# Substitutions in a minibinder against a Microviridae nonstructural protein

The target is a nonstructural protein from unclassified Microviridae, or possibly one domain of it.

Target sequence: MKLSIFVVKDRATDVFGQPMFLVSSGQAVRSFTDEINRQAEDNQLYRHPDDFDLYELGEFENEEGSFTTFAPRLVTRGKDVSLTFIGKN

Starting binder sequence: SKRAQDESDIAWFQGKIAEAEQQIAGAQREIARGPSEGRRAELEQMIRVLQNFRAHMIRVVQRTRARMAAQ

Predicted starting complex, target first:
């Protein structure tokens, strides 16, 4: 089975976070969108959504134990999925 | 399965699209009632952000459906 490889980049530090191995980019966008909008004091994605972007790095084939990678491909900007100002009242 | 996951993700994105459409319509109705200048500016910004969010969700659904149809 092929898993796609996704990372969240912190633009303030210019560092990519821990890789996520997911079935598809749709799964990654769903998870990222949820986290960007999850209100919590310790959630940096919610607090600073403009600083975080979702990238795809390649694929992992789990039956062969092999990677196919490419230059990071932008999938979703944090600012494009943040709705935090709409929840203000 | 990958197909079942894709179908679940599409349903989730379509739910987000519908929610955004409802919020846009609500903001448009409030604008039509003649709010203060400050409130109008807030509502217009909310609509811009919601429209961008909705457009992004639609693109993800379209890409997912195109990939599924190519199988």
């Amino acid at each position: 089975m092929k898993l796609s490889i996704f990372v969240v980049k912190d633009r303030a530090t210019d560092v990519f976070g821990q890789p996520m191995f997911l079935v598809s980019s749709g799964q990654a966008v769903r998870s990222f969108t949820d986290e960007i909008n999850r209100q919590a004091e310790d959630n940096q994605l919610y607090r600073h959504p403009d600083d975080f972007d979702l990238y795809e790095l390649g694929e992992f084939e789990n039956e062969e134990g092999s990677f196919t990678t490419f230059a990071p491909r932008l999938v979703t900007r944090g600012k494009d999925v943040s709705l935090t100002f709409i929840g203000k009242n | 399965s990958k197909r079942a996951q894709d179908e679940s993700d599409i349903a989730w994105f379509q739910g987000k699209i519908a929610e955004a459409e409802q919020q846009i319509a609500g903001a448009q109705r409030e604008i039509a009632r003649g709010p203060s200048e400050g409130r109008r500016a807030e509502l217009e910004q909310m609509i811009r952000v919601l429209q961008n969010f909705r457009a992004h969700m639609i693109r993800v659904v379209q890409r997912t459906r195109a990939r599924m149809a190519a199988q």

Every structure and outcome here reflects a computer model's view of the interface rather than a laboratory measurement.

## Met46 to Leu

Met46, in the binder's second helix, rests against the target's Phe85 and Ile86. The Leu variant is predicted to keep about the affinity of the parent sequence, meaning the best design so far, and is not carried forward.

Leu46 makes no lasting target contact, and binder Leu50 loses Ile86. New contacts from binder Asp9 to target Ser24, Gly26 and Arg30 may compensate.

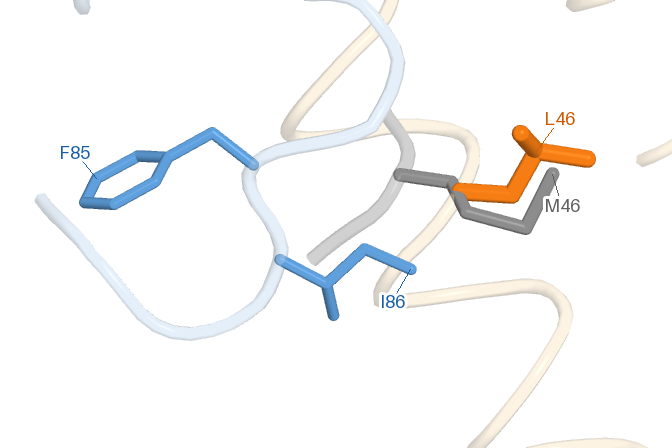
Met46 to Leu, with the old side chain in gray, the new one in orange, and target Phe85 and Ile86 in blue. Dashes in these pictures mark polar contacts in a single prediction; the text follows the consensus of the predictions, so the two can differ.

## Phe53 to Ile

Binder Phe53, also in helix 2, nestles among the target's Thr33, Val81 and Leu83. Ile appears to impair predicted binding severely, so Phe stays.

The model cannot place this binder reliably, leaving no new contacts to interpret. A shorter, branched side chain probably cannot span the patch the ring covers.

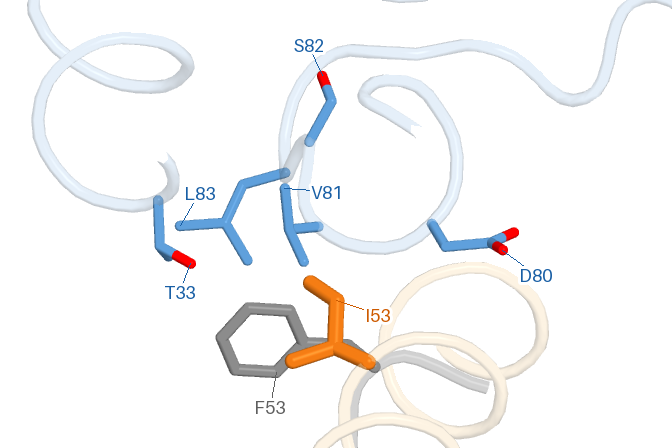
Phe53 to Ile, with target Thr33, Asp80, Val81, Ser82 and Leu83.

## Leu50 to Ile

Leu50 in binder helix 2 leans on target Ile86. Incorporating Ile is not expected to alter affinity much, and the parent sequence stands. Ile50 meets the same residue, suggesting that this hydrophobic contact accepts either shape.

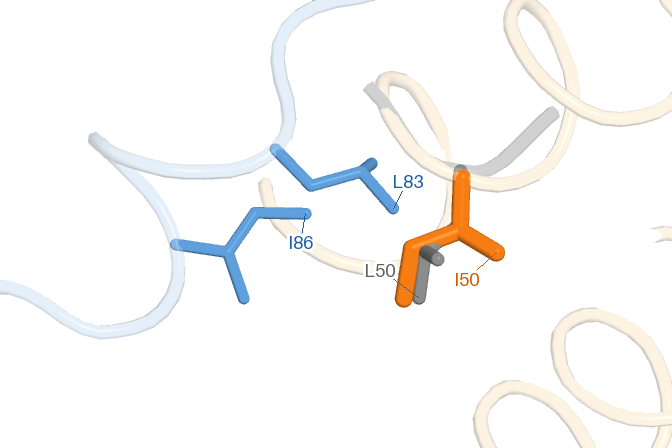
Leu50 to Ile, with target Leu83 and Ile86.

## Trp12 to Phe

In the binder's first helix, Trp12 lies against target Arg30 and Thr33. The Phe variant is predicted to lose affinity and is dropped.

Phe12 keeps Arg30 but touches target Asp34 in place of Thr33. Tryptophan's broader ring system likely covers the arginine and threonine together more effectively.

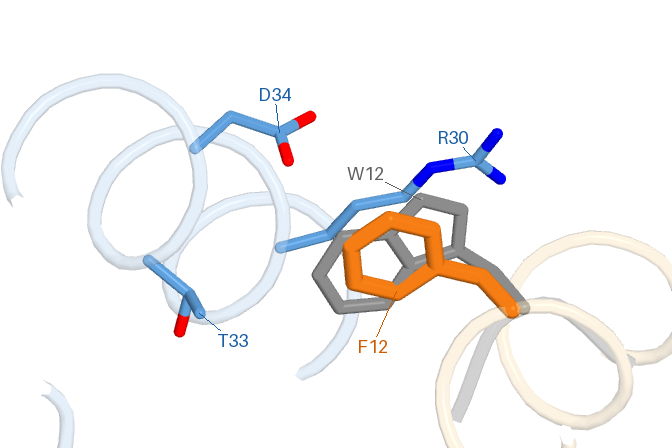
Trp12 to Phe, with target Arg30, Thr33 and Asp34.

## Val60 to Gln

Val60 in binder helix 2 contacts target Val29. Gln appears to improve modelled binding, and this design becomes the parent sequence.

Gln60 keeps the Val29 contact, while binder Asp9 gains a hydrogen bond to target Ser24 and packing against Gly26 and Arg30. A longer side chain with a polar tip may suit this site, though its own contacts do not explain the gain.

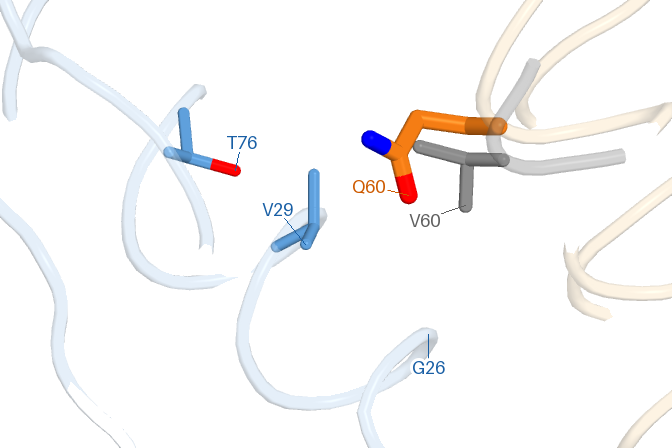
Val60 to Gln, with target Gly26, Val29 and Thr76.

## Phe53 to Asn

This substitution puts a small amide in place of the binder ring that bridges target Thr33, Val81 and Leu83. Incorporating Asn is expected to reduce affinity, so Phe53 remains.

Asn53 hydrogen-bonds to the backbone of target Asp80 and still touches Leu83, but gives up Thr33 and Val81. The polar bond apparently cannot repay the lost packing. As with Ile, a smaller residue seems a poor substitute for the ring.

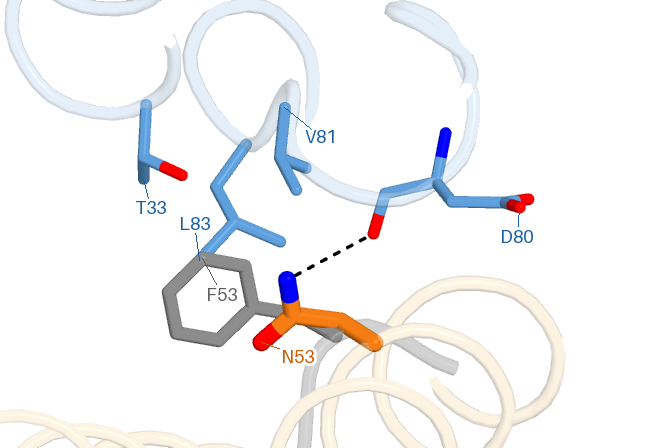
Phe53 to Asn, with target Thr33, Asp80, Val81 and Leu83.

## Val49 to Trp

In the current parent sequence, Val49 of helix 2 sits against target Leu83 and Phe85. The Trp variant is predicted to lose a great deal of affinity and is set aside.

Trp49 retains only Phe85. Farther along the helix, binder His56 trades its packing against target Thr76 and Val81 for a hydrogen bond to Asp80. The bulky indole may be shifting how the helix lies on the target.

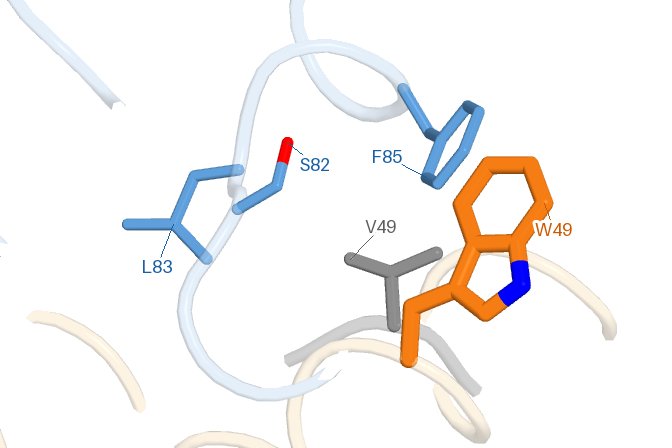
Val49 to Trp, with target Ser82, Leu83 and Phe85.

## Arg67 to Glu

Near the end of binder helix 2, Arg67 hydrogen-bonds to target Ser25. Reversing its charge with Glu appears to improve computed binding, and the substitution joins the parent sequence.

Glu67 only grazes Ser25, while binder Lys2 gains contact with target Val23 and Ser24. Removing a positive charge from an arginine-rich stretch might help the binder settle, but the local contacts offer no clear explanation.

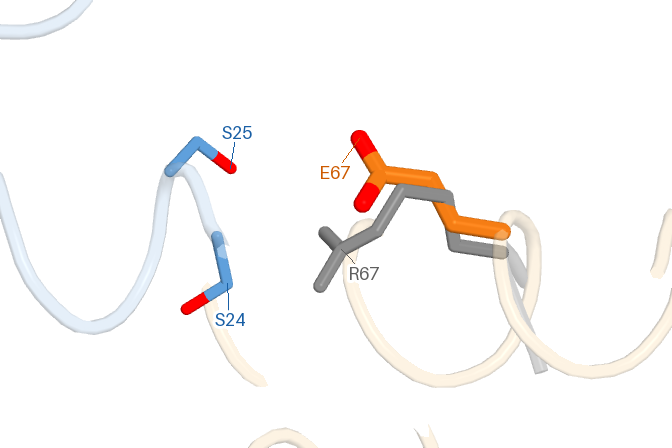
Arg67 to Glu, with target Ser24 and Ser25.

## His56 to Gln

His56 in binder helix 2 hydrogen-bonds to target Thr76 and presses against both it and Val81. Incorporating Gln is predicted to leave affinity about the same, so His is retained.

Gln56 rests against target Asp80 instead. A neutral, polar side chain of similar size seems an adequate stand-in, even with a different partner.

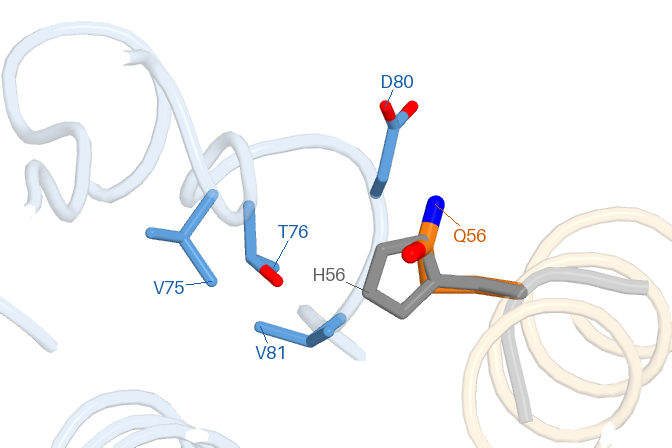
His56 to Gln, with target Val75, Thr76, Asp80 and Val81.

## Asp6 to His

Asp6 in binder helix 1 just brushes target Ser24. The His variant is expected to roughly match the affinity of the parent sequence, which stays as it is.

His6 is similarly peripheral, which probably explains the tolerance. Elsewhere, binder Glu67 gains a hydrogen bond to target Ser25, and binder Lys2 loses contact with Ser24.

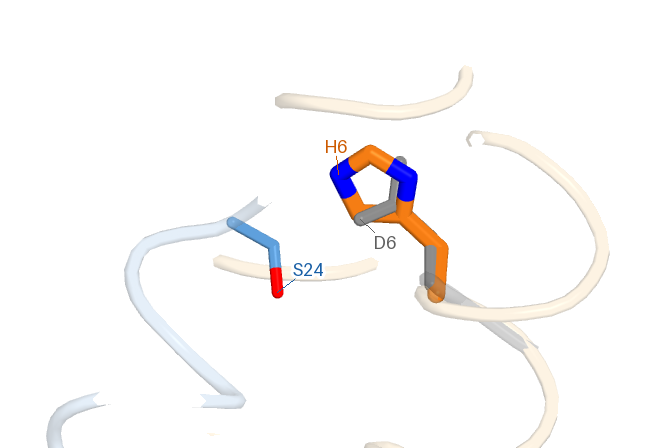
Asp6 to His, with target Ser24.

## Phe13 to Ala

Phe13 in binder helix 1 covers Gly26, Val29 and Arg30 on a target helix. Trimming it to Ala appears to improve predicted binding, and the design becomes the new parent sequence.

Ala13 has no persistent target contact, but the interface rearranges. Binder Asp6 hydrogen-bonds to target Ser24, binder Asp9 meets Gln27, and binder His56 meets Asp80. Meanwhile, the binder's Lys2 and Asp9 let go of Ser24, and Asp9 loses its packing against Arg30. The ring may have kept its neighbors from fitting well, despite its own contacts.

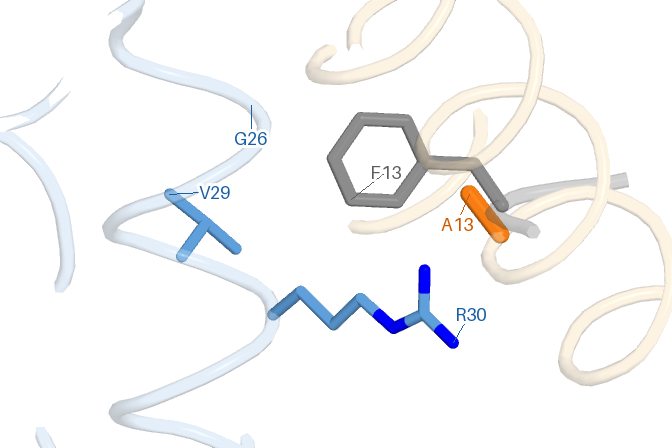
Phe13 to Ala, with target Gly26, Val29 and Arg30.

## His56 to Glu

Binder His56 now lies against target Asp80 and hydrogen-bonds to it. The Glu variant is predicted to lose affinity and is not kept.

Glu56 bonds to target Thr76 but puts a negative charge beside Asp80, a likely source of repulsion. Binder Gln60 also loses contacts with target Ser25 and Gly26, while binder Arg59 replaces Arg63 in bonding to the backbone of target Val75.

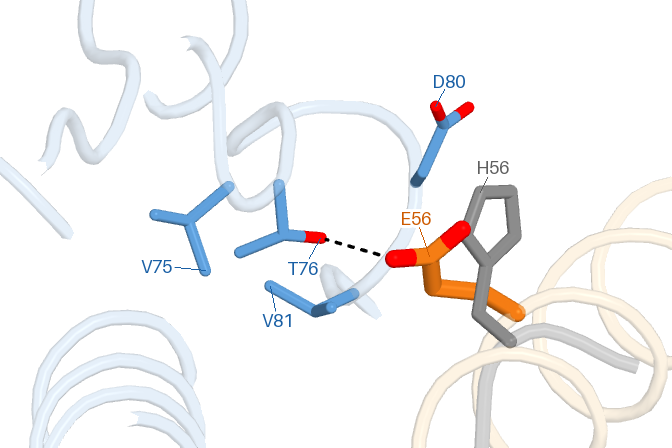
His56 to Glu, with target Val75, Thr76, Asp80 and Val81.

## Arg63 to Val

Arg63 in binder helix 2 donates a hydrogen bond to the backbone of target Val75. Val appears to have little effect on modelled binding, and the parent sequence is unchanged.

Val63 cannot make that bond and only skims target Ser25. The bond probably contributes little, as is common for flexible side chains competing with water.

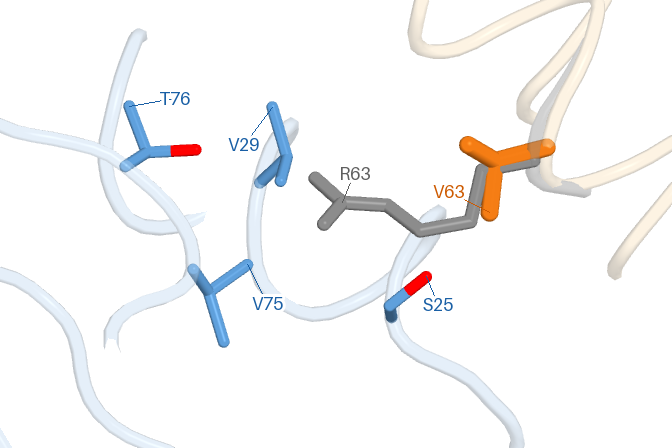
Arg63 to Val, with target Ser25, Val29, Val75 and Thr76.

## His56 to Tyr

Here a larger ring replaces binder His56, the hydrogen-bonding partner of target Asp80. Incorporating Tyr is expected to reduce affinity, so His stays.

Tyr56 contacts target Val29, Thr76 and Val81 and hydrogen-bonds to Thr76, but leaves Asp80. Binder Met57 picks up target Thr33, while binder Gln60 loses Gly26. Taken with Gln and Glu, this suggests that the position suits a medium-sized polar residue without negative charge.

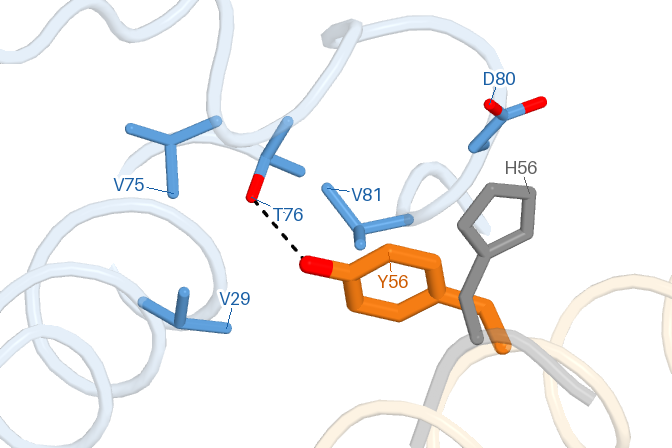
His56 to Tyr, with target Val29, Val75, Thr76, Asp80 and Val81.

## Asp6 to Gln

In this parent sequence, Asp6 hydrogen-bonds to target Ser24. The Gln variant is predicted to keep similar affinity and is not adopted.

Gln6 touches Ser24 without the bond, and binder Glu67 gains a hydrogen bond to the backbone of target Ser25. As with His, the position seems to accept varied polar side chains.

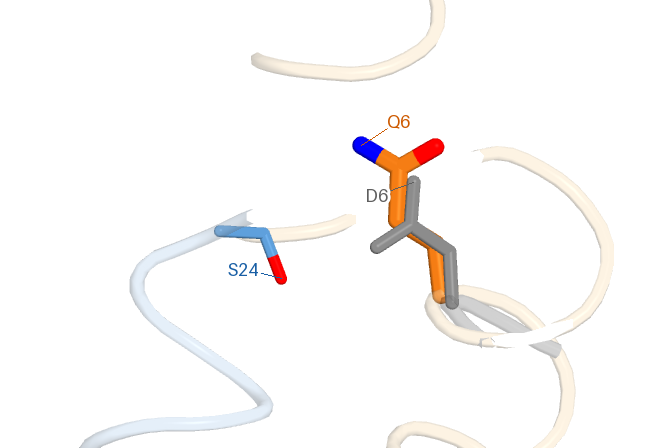
Asp6 to Gln, with target Ser24.

## Gln60 to Leu

Binder Gln60 now hydrogen-bonds to target Ser25 and lies against Gly26 and Val29. Leu appears to impair computed binding, so Gln is retained.

Leu60 touches only Val29, as valine did. The binder's Arg63 and Glu67 also lose hydrogen bonds to target Val75 and Ser25, and its Asp9 loses packing against Gln27. The amide may support a polar network that neither hydrophobic residue can join.

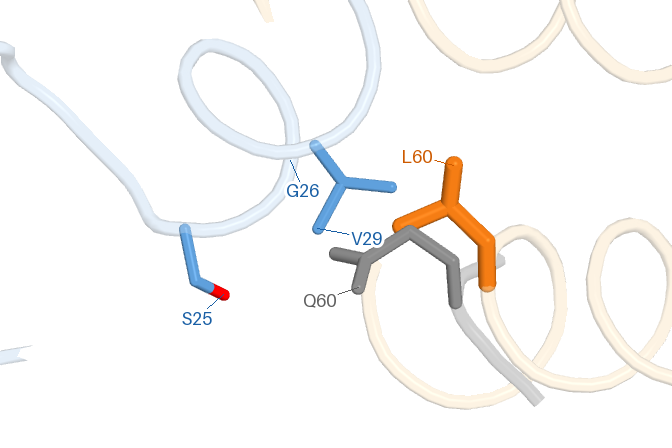
Gln60 to Leu, with target Ser25, Gly26 and Val29.

## Gln45 to Arg

Gln45, early in binder helix 2, rests on target Phe85. Incorporating Arg is not expected to change affinity appreciably, and Gln stays. Arg45 makes only glancing contact with Phe85, so close packing from this position is probably dispensable.

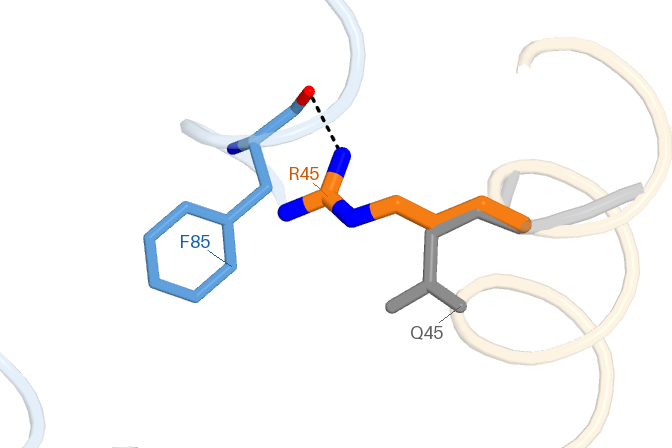
Gln45 to Arg, with target Phe85.

## Met46 to Ile

Binder Met46 now contacts target Ile86. Ile appears to leave predicted binding about the same, and the parent sequence keeps Met. Ile46 preserves the contact, although the similar outcome with Leu, which lost it, suggests that little depends on it.

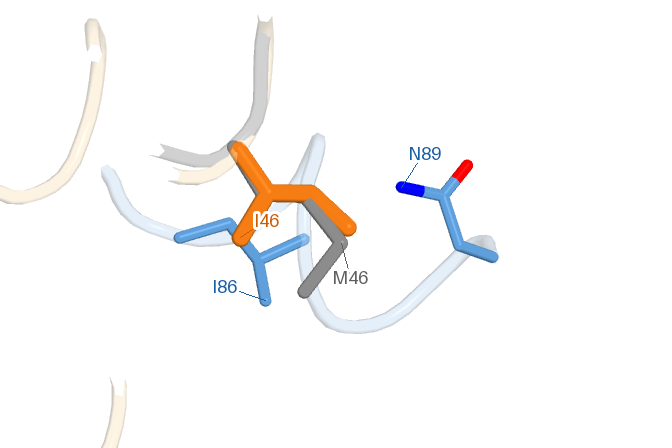
Met46 to Ile, with target Ile86 and Asn89.

## The resulting design

The best design of the series combines Val60 to Gln, Arg67 to Glu and Phe13 to Ala. It is predicted to bind far better than the starting sequence, with a confidently modelled interface.

Final binder sequence: SKRAQDESDIAWAQGKIAEAEQQIAGAQREIARGPSEGRRAELEQMIRVLQNFRAHMIRQVQRTRAEMAAQ

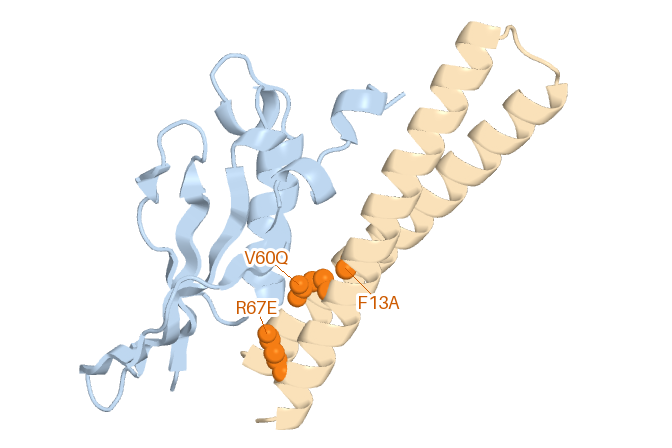
The final complex, with the target in pale blue, the binder in pale orange, and the substituted side chains Ala13, Gln60 and Glu67 as orange spheres.

## What this target wants from a binder

The predictions favor an aromatic anchor on each binder helix: Trp12 against target Arg30 and Thr33, and Phe53 across Thr33, Val81 and Leu83. Moderately sized hydrophobic residues at binder positions 46, 49 and 50 suit the patch around target Ile86.

Around this core, they favor small Ala at binder position 13, Gln at 60 and Glu at 67 near target Ser25, and His or Gln at 56 beside target Asp80. The final model also links binder Ser8 and Asp9 to target Arg30, by a hydrogen bond and a salt bridge respectively, and binder Asn52 to Asp80, though no substitution tests these. Binder positions 6, 45 and 63 look tolerant.

In the binder, the predictions argue against shrinking either anchor, placing bulky rings at 13, 49 or 56, facing target Asp80 with a negative charge, or making position 60 purely hydrophobic.